# Substitutions in a nanobody designed against the IS66 accessory protein TnpB

The target was TnpB, an accessory protein of the IS66 family of insertion sequence elements.

Target sequence: MDSIWLATEPMDMRAGTETALARVVAVFGAAKPHCAYLFANRRANRMKVLVHDGVGIWLAARRLHQGKFHWPGIRHGSEVELDTEQLQALVLGLPWQRVGAAGAITVL

Starting nanobody: QLQLVESGGGLVQAGGSMRLSCAASGSSSSKVMGWHRQAPGKQRELVAAISSDVTRYDDSVKGRFTISRDNTKNTVYLQMNSLKVEDTAVYYCARLSGYFPLYFYWGQGTQVTVSS

Backbone model:
């Protein structure tokens, strides 16, 4: 996995693969191979991950039974880069931004 | 090759305390670990999770349970205070692995029984 990107603006969780892919292009400019792109609903209790693995596109959906994902607001910019440990913490509903490398990274 | 071994369970009186330990063998890049529990007739559910110095607790245990880790021993602890009968369950240590897909490695579990 080369890069993990998070979009700060909400997405409708009814989006299918083609709608999510269009949103990736709109927010990040492209869906690059070996990259993951993260979206959440307004409540941040549901999320979707679009993964381009170089062969095709995966779309995965996730919901927490309790709590919500710690989603950065638009004040942190439109996109935020994560490392692997931050992603693992995010998907478990942990406050992930203090985990691993500090701050947002917008370069590959 | 990753193995998780829980210890510290047993019988305790309501209002008492107990400390669970989970020793992880093998090397892994993942630092996300946690404790889950399964009460009789219920699904296995998250109790506490830890990554680096950030933690998350199920609402039913907040203020009573504390998850911590000792990175030098590759060990995660669950300090359980003010125990209630409702805390009776098999407690499983878990380690998150991968990212796409995500999956858990599980220990065999340790029984915690809280008597009134």
């Amino acid at each position: 996995m080369d890069s993990i990107w998070l979009a700060t603006e909400p997405m409708d969780m009814r989006a299918g693969t083609e709608t999510a892919l269009a949103r990736v292009v709109a927010v990040f400019g492209a869906a690059k191979p070996h990259c993951a792109y993260l979206f959440a609903n307004r409540r941040a209790n549901r999320m979707k991950v679009l993964v381009h693995d170089g062969v095709g596109i995966w779309l995965a959906a996730r919901r927490l039974h309790q709590g919500k994902f710690h989603w950065p607001g638009i004040r942190h910019g439109s996109e935020v880069e994560l490392d692997t440990e931050q992603l693992q913490a995010l998907v478990l509903g942990l406050p992930w931004q203090r985990v691993g490398a500090a701050g947002a990274i917008t370069v590959l | 090759q990753l193995q998780l071994v829980e210890s510290g369970g047993g019988l305790v009186q309501a209002g008492g305390s107990m400390r669970l330990s989970c020793a992880a063998s093998g090397s892994s890049s993942s630092k996300v670990m946690g404790w889950h529990r399964q009460a009789p007739g219920k699904q296995r559910e998250l109790v506490a999770a830890i990554s680096s110095d950030v933690t998350r607790y199920d609402d039913s245990v907040k203020g009573r349970f504390t998850i911590s880790r000792d990175n030098t021993k590759n060990t995660v602890y669950l300090q359980m205070n003010s125990l209630k009968v409702e805390d009776t369950a098999v407690y499983y240590c878990a380690r998150l692995s991968g990212y796409f897909p995500l999956y858990f490695y599980w220990g065999q579990g340790t029984q915690v029984t809280v008597s009134s």

The site centred on a helical stretch of the target, with polar E85 and Q88 beside hydrophobic L87, V91 and L92, and extended to loop residues Q66, L94 and P95. All three CDRs of the starting binder touched it. Numbering is sequential along each chain and follows no antibody scheme. Every structure and binding effect described here was computed rather than measured.

## S30T and V54A

Following S30T and V54A, the binder was predicted to bind more tightly than the starting design, and became the current lead. In CDR1, T30 lost the serine's hydrogen bond to target Q88. In CDR2, valine had packed against target L94, P95, R98 and V99, whereas alanine reached only P95. Target Q88 also exchanged its backbone hydrogen-bond partner, from binder G98 to L96. These changes, mostly losses, did not readily explain the gain.

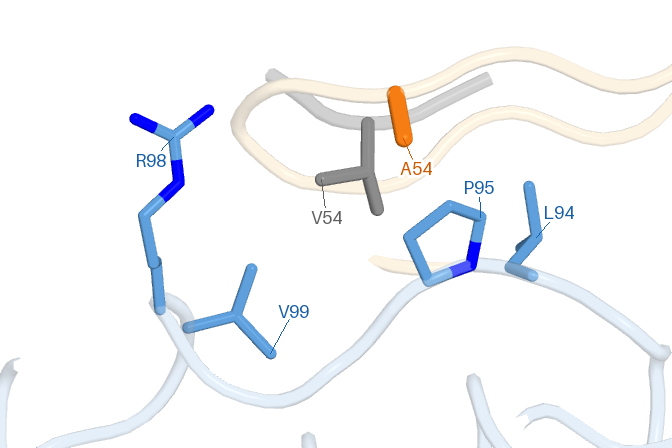
V54A, with the old side chain in gray, the new in orange, and target L94, P95, R98 and V99 in blue. The close-ups each come from a single predicted structure, whose polar contacts are dashed; the text follows the consensus of the predictions, so the two can differ.

## T55I and L96I

With T55I and L96I in place, the modelled binder fell far short of the current lead. CDR2 position 55 only grazed target L94 with either side chain. In CDR3, I96 shifted its packing from target V91 to L92 and lost the backbone hydrogen bond to target Q88. That bond may have mattered, but neither substitution was isolated.

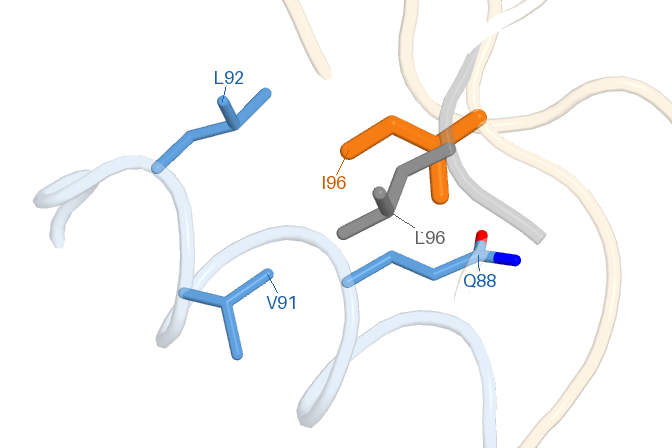
L96I beside target Q88, V91 and L92.

## G98D and L102V

For G98D and L102V, both in CDR3, binding was expected to fall. Leucine had rested against target V91, which the shorter valine hardly reached, while D98 brought a charge near the helix without forming a firm contact. Either could have contributed.

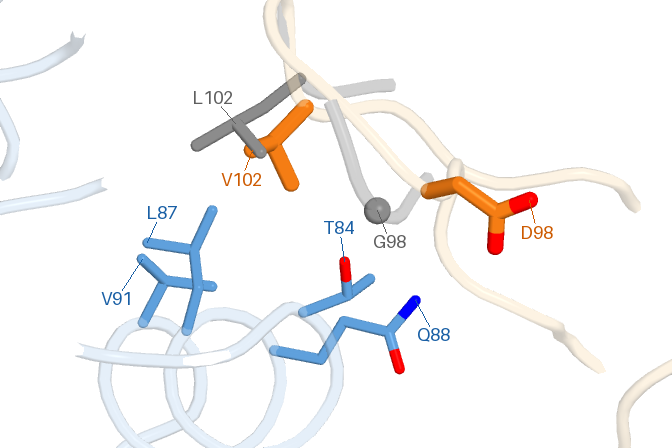
G98D and L102V with target T84, L87, Q88 and V91.

## S51I and D58H

The prediction for S51I and D58H was sharply weaker binding, with no reliable placement of the binder. In the current lead's CDR2, D58 hydrogen-bonded to target Q66, and S51 lay close to target A89, L94 and P95. Histidine may have broken that bond, or isoleucine crowded a small space.

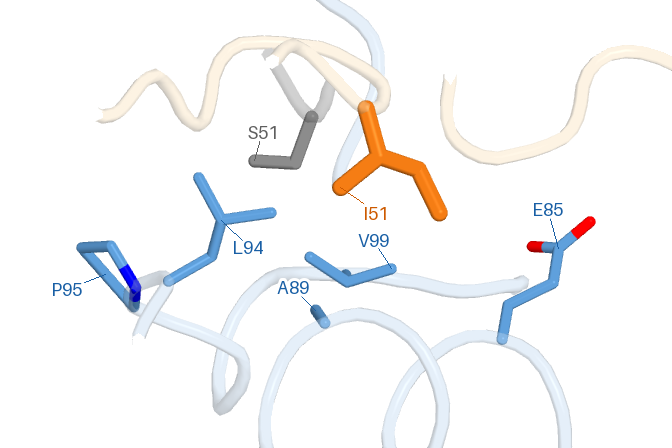
S51I near target A89, L94 and P95.

## R95G and F100N

Following R95G and F100N in CDR3, the mutant was predicted to bind less tightly. R95 had only brushed target Q88, but F100 had covered target A36, V49, V51 and L87. Neither replacement kept a stable contact. Although binder P101 gained packing against target L87, a small polar amide was probably a poor substitute for a ring on this hydrophobic patch.

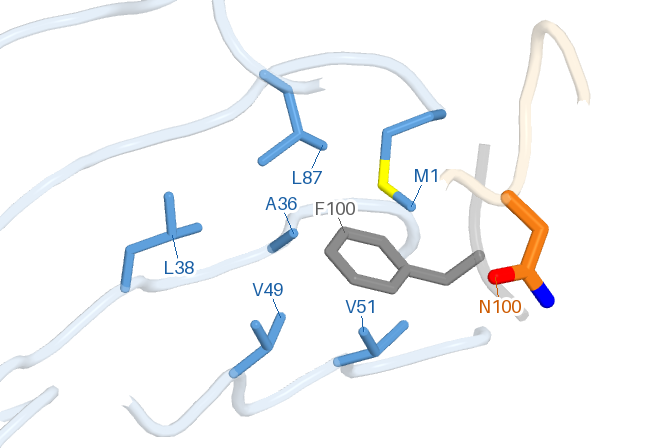
F100N with target A36, V49, V51 and L87.

## A54V, D58T and L96Q

With A54V, D58T and L96Q in place, predicted binding was far below that of the current lead, and the binding geometry was uncertain. The mutant restored valine at 54, removed the carboxylate that bonded to target Q66, and put an amide where leucine had met target V91. The last two changes were plausible liabilities.

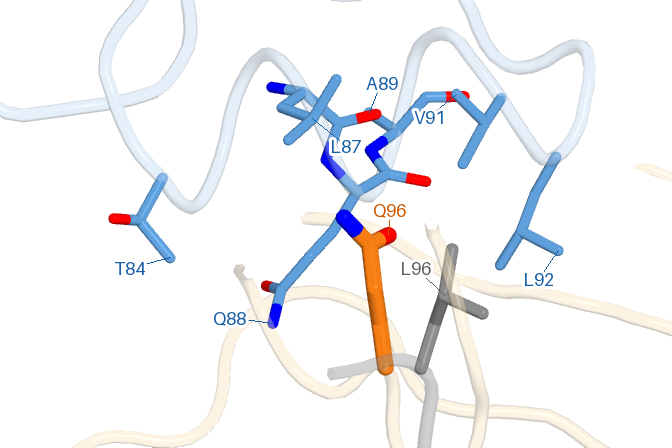
L96Q overlaid on the earlier design's pose, with target Q88, V91 and L92.

## R56Q, R95I and L102K

For R56Q, R95I and L102K, binding was expected to drop steeply, and no dependable complex emerged. In CDR2, R56 had hydrogen-bonded to the backbone of target Q66 and L92, a bridge that glutamine might not span. K102 introduced a charge where leucine had met hydrophobic target V91, whereas position 95 had little contact to lose.

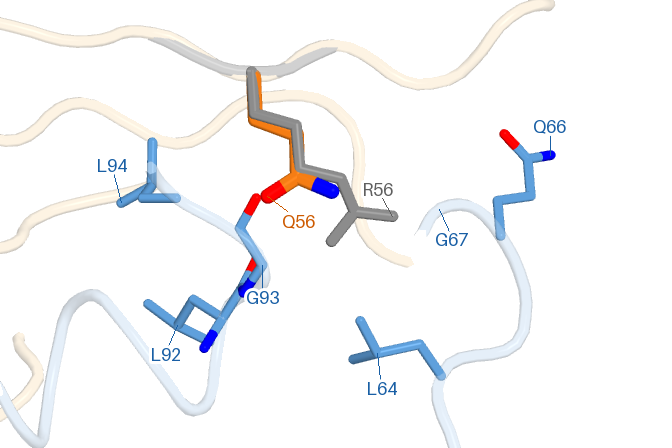
R56Q overlaid on the earlier design's pose, with target Q66, L92, G93 and L94.

## S52A and F104N

Computed binding for S52A and F104N was down substantially, and the pose was unresolved. Alanine removed the CDR2 hydroxyl that had bonded to target E85, while asparagine replaced the CDR3 ring that had lain against target L92. The two losses could not be weighed separately.

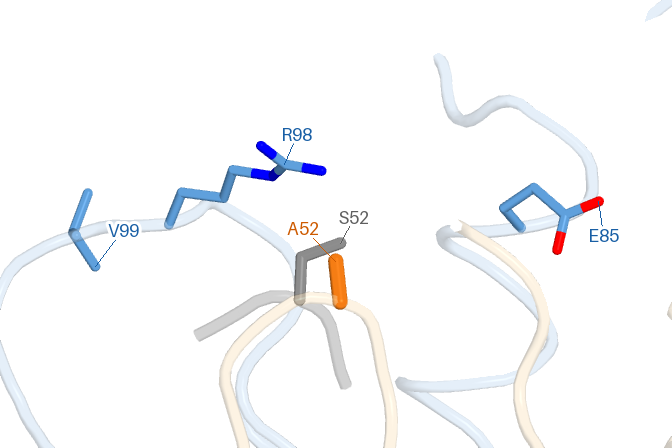
S52A with target E85, R98 and V99.

## K31R, M33S and F104Y

Following K31R, M33S and F104Y, the mutant was predicted to bind far less tightly and could not be placed with confidence. K31 had touched target E85 and F104 target L92, while M33 had no persistent contact. Both contacting residues changed conservatively, so the contacts left the size of the loss unexplained.

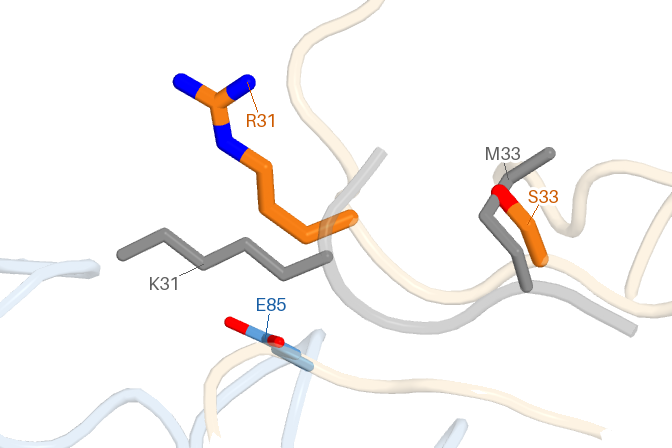
K31R and M33S with target E85.

## V32R, R95N and L102V

With V32R, R95N and L102V in place, the modelled binder greatly underperformed the current lead and found no convincing pose. In CDR1, V32 had sat against target E85, Q88 and A89, where a long, charged arginine may not have fitted. The shorter side chain facing target V91 and the change at peripheral position 95 could also have contributed.

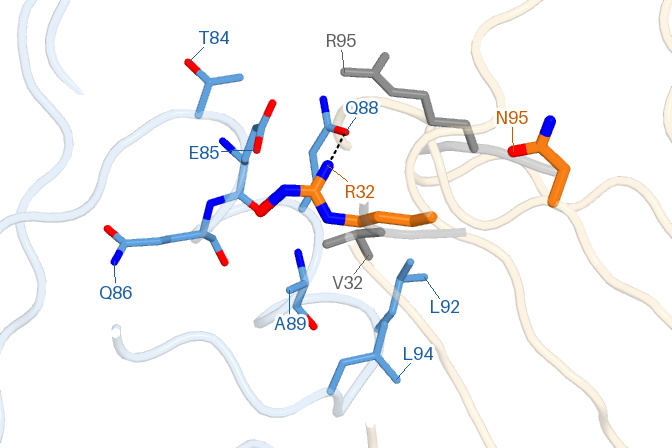
V32R and R95N with target E85, Q88, A89 and L92.

## A54V and R56T

For A54V and R56T, a large fall in binding was expected, with no trustworthy pose. Valine at 54 had been accommodated in the starting complex, so suspicion fell mainly on T56, probably too short to reach the backbone of target Q66 and L92.

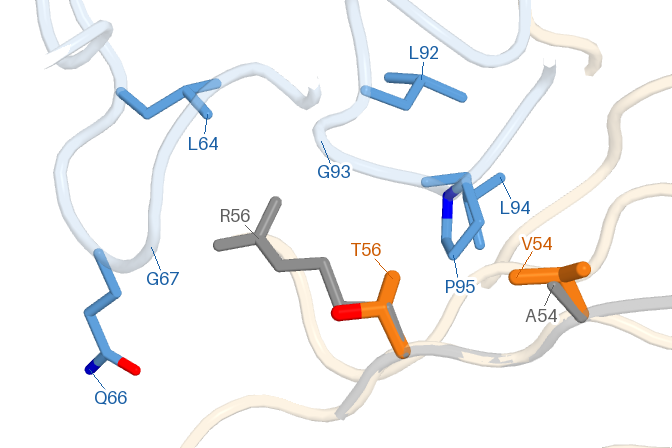
R56T and A54V overlaid on the earlier design's pose, with target Q66, L92, L94 and P95.

## T55I and R56L

The prediction for T55I and R56L was weaker binding. L56 packed against target L94 and L108 but lacked arginine's hydrogen bonds, and binder framework residue D59 lost its hold on target Q66. I55 now met target I105 and V107 and paired backbone to backbone with target T106 and L108. These new contacts with the target's C-terminus apparently did not compensate.

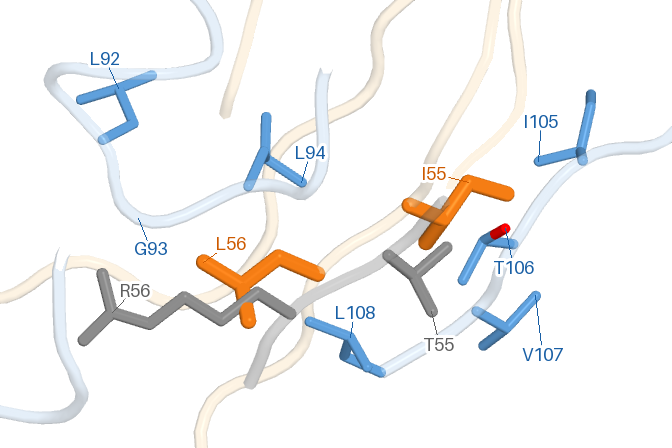
R56L and T55I with target L94 and I105 to L108.

## A49W and L102A

Following A49W and L102A, the mutant was predicted to bind much less tightly, and its position was uncertain. In CDR2, A49 had fitted against target L94, where tryptophan may have been too bulky. Alanine at 102 also removed most of the side chain that had covered target V91.

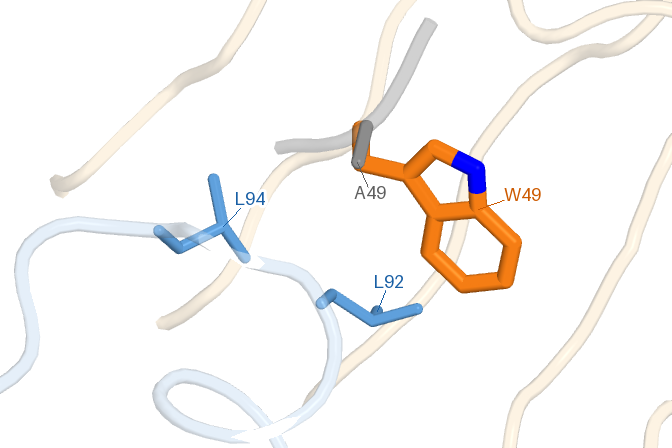
A49W with target L92 and L94.

## A49M, S51A and L96I

With A49M, S51A and L96I in place, the binder was predicted to outbind the current lead, and all three were carried forward. Position 49 moved its packing from target L94 to L92, and binder I96 and V32 also gained contact with that leucine, while A51 stayed marginal. I96 kept its backbone hydrogen bond to target Q88 and binder G98 added another, although binder S52 lost its bond to target E85. Better hydrophobic enclosure of target L92 plausibly favored the combination.

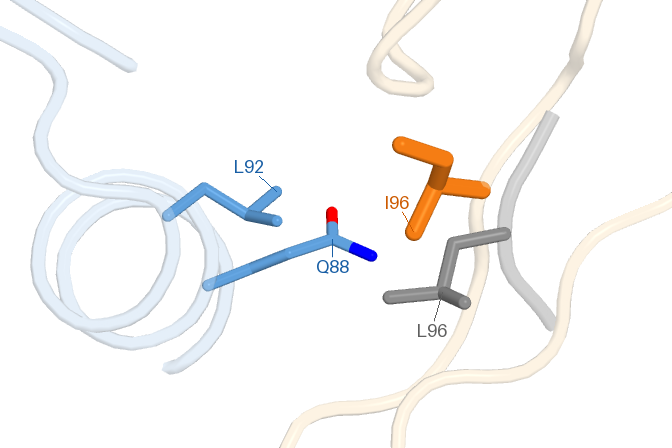
L96I with target Q88 and L92, the old binder overlaid on the new pose.

## T30S and Y99W

For T30S and Y99W, binding was expected to hold about level, and the current lead was retained. Position 30 had little contact either way. In CDR3, tyrosine had touched target M1, T84 and L87, whereas tryptophan met target V49, L87 and Q88. Binder F100 left target V49, L87 and V91 for A60, suggesting that the larger ring merely took over part of its neighbour's surface.

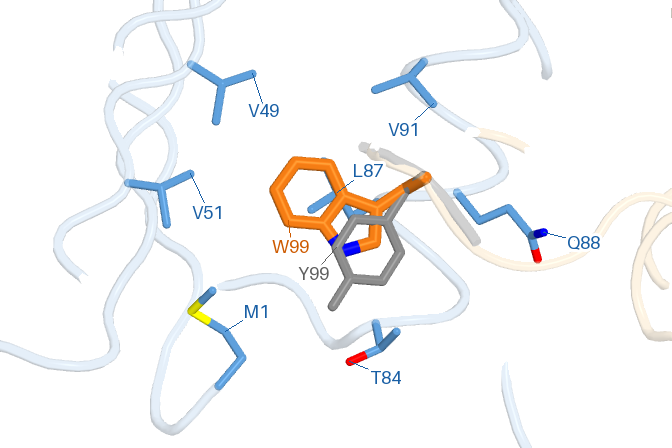
Y99W with target M1, V49, T84, L87 and Q88.

## V32Y and F100Y

Computed binding for V32Y and F100Y was down sharply, with no well-defined complex. Compact V32 had nestled against target Q88 and L92, where a ring might have clashed. Y100 added a hydroxyl to a side chain that had faced nonpolar target V49, L87 and V91, a possible further cost.

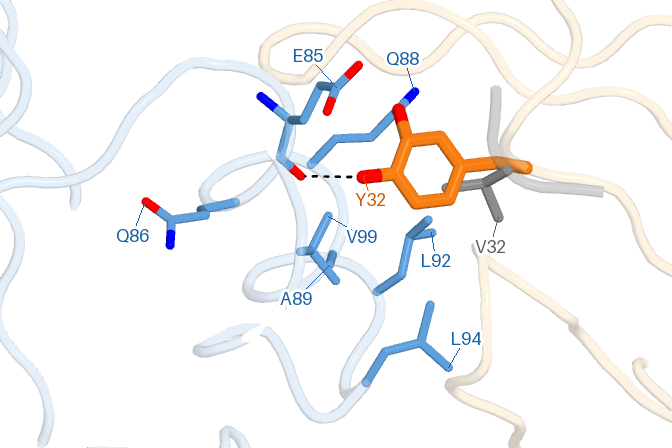
V32Y with target E85, Q88, A89 and L92.

## M33S and T55I

Following M33S and T55I, the mutant was predicted to bind more tightly and became the current lead. CDR1 position 33 still had no stable target contact, and position 55 still only skimmed target L94 and P95. Elsewhere, binder K31 gained a salt bridge to target E85, and binder A54 and D59 gained packing against target L94 and Q66, respectively. The benefit was probably indirect and could not be assigned to either substitution.

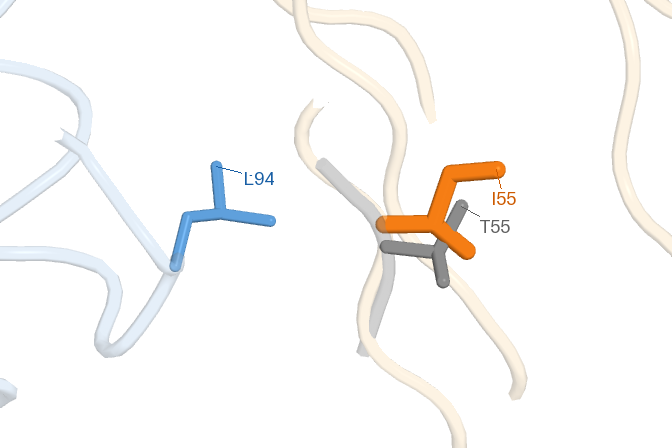
T55I beside target L94.

## The final design and what the target favored

This last mutant was the best overall, carrying S30T, M33S, A49M, S51A, V54A, T55I and L96I. It was predicted to bind far better than the starting nanobody, with moderate confidence in the modelled interface.

Final sequence: QLQLVESGGGLVQAGGSMRLSCAASGSSSTKVSGWHRQAPGKQRELVAMIASDAIRYDDSVKGRFTISRDNTKNTVYLQMNSLKVEDTAVYYCARISGYFPLYFYWGQGTQVTVSS

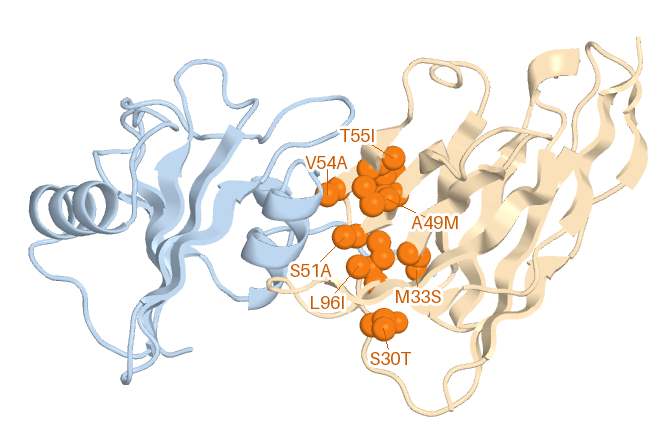
The final complex, with the target in pale blue, the binder in pale orange and side chains that differ from the start as orange spheres.

M33S, T55I and L96I each appeared in both improved and poorer mutants. Because substitutions always came in groups, preferences at single positions remained inferences.

The predictions favored hydrophobic coverage of the target's helix and neighbouring strand. Binder F100 lay over target V49, V51, L87 and V91, alongside tyrosine or tryptophan at binder position 99, while binder V32, M49, I96 and L102 surrounded target L92. They also favored keeping the polar anchors: binder R56 to the backbone of target Q66 and L92, binder D58 and D59 to target Q66, the CDR3 backbone to target Q88, and binder K31 to target E85. Small side chains appeared to suit binder positions 51 and 54.

The predictions disfavored combinations that replaced binder R56, D58 or F104, shortened or charged L102, made position 100 more polar, or introduced bulk through arginine or tyrosine at 32, tryptophan at 49 or isoleucine at 51.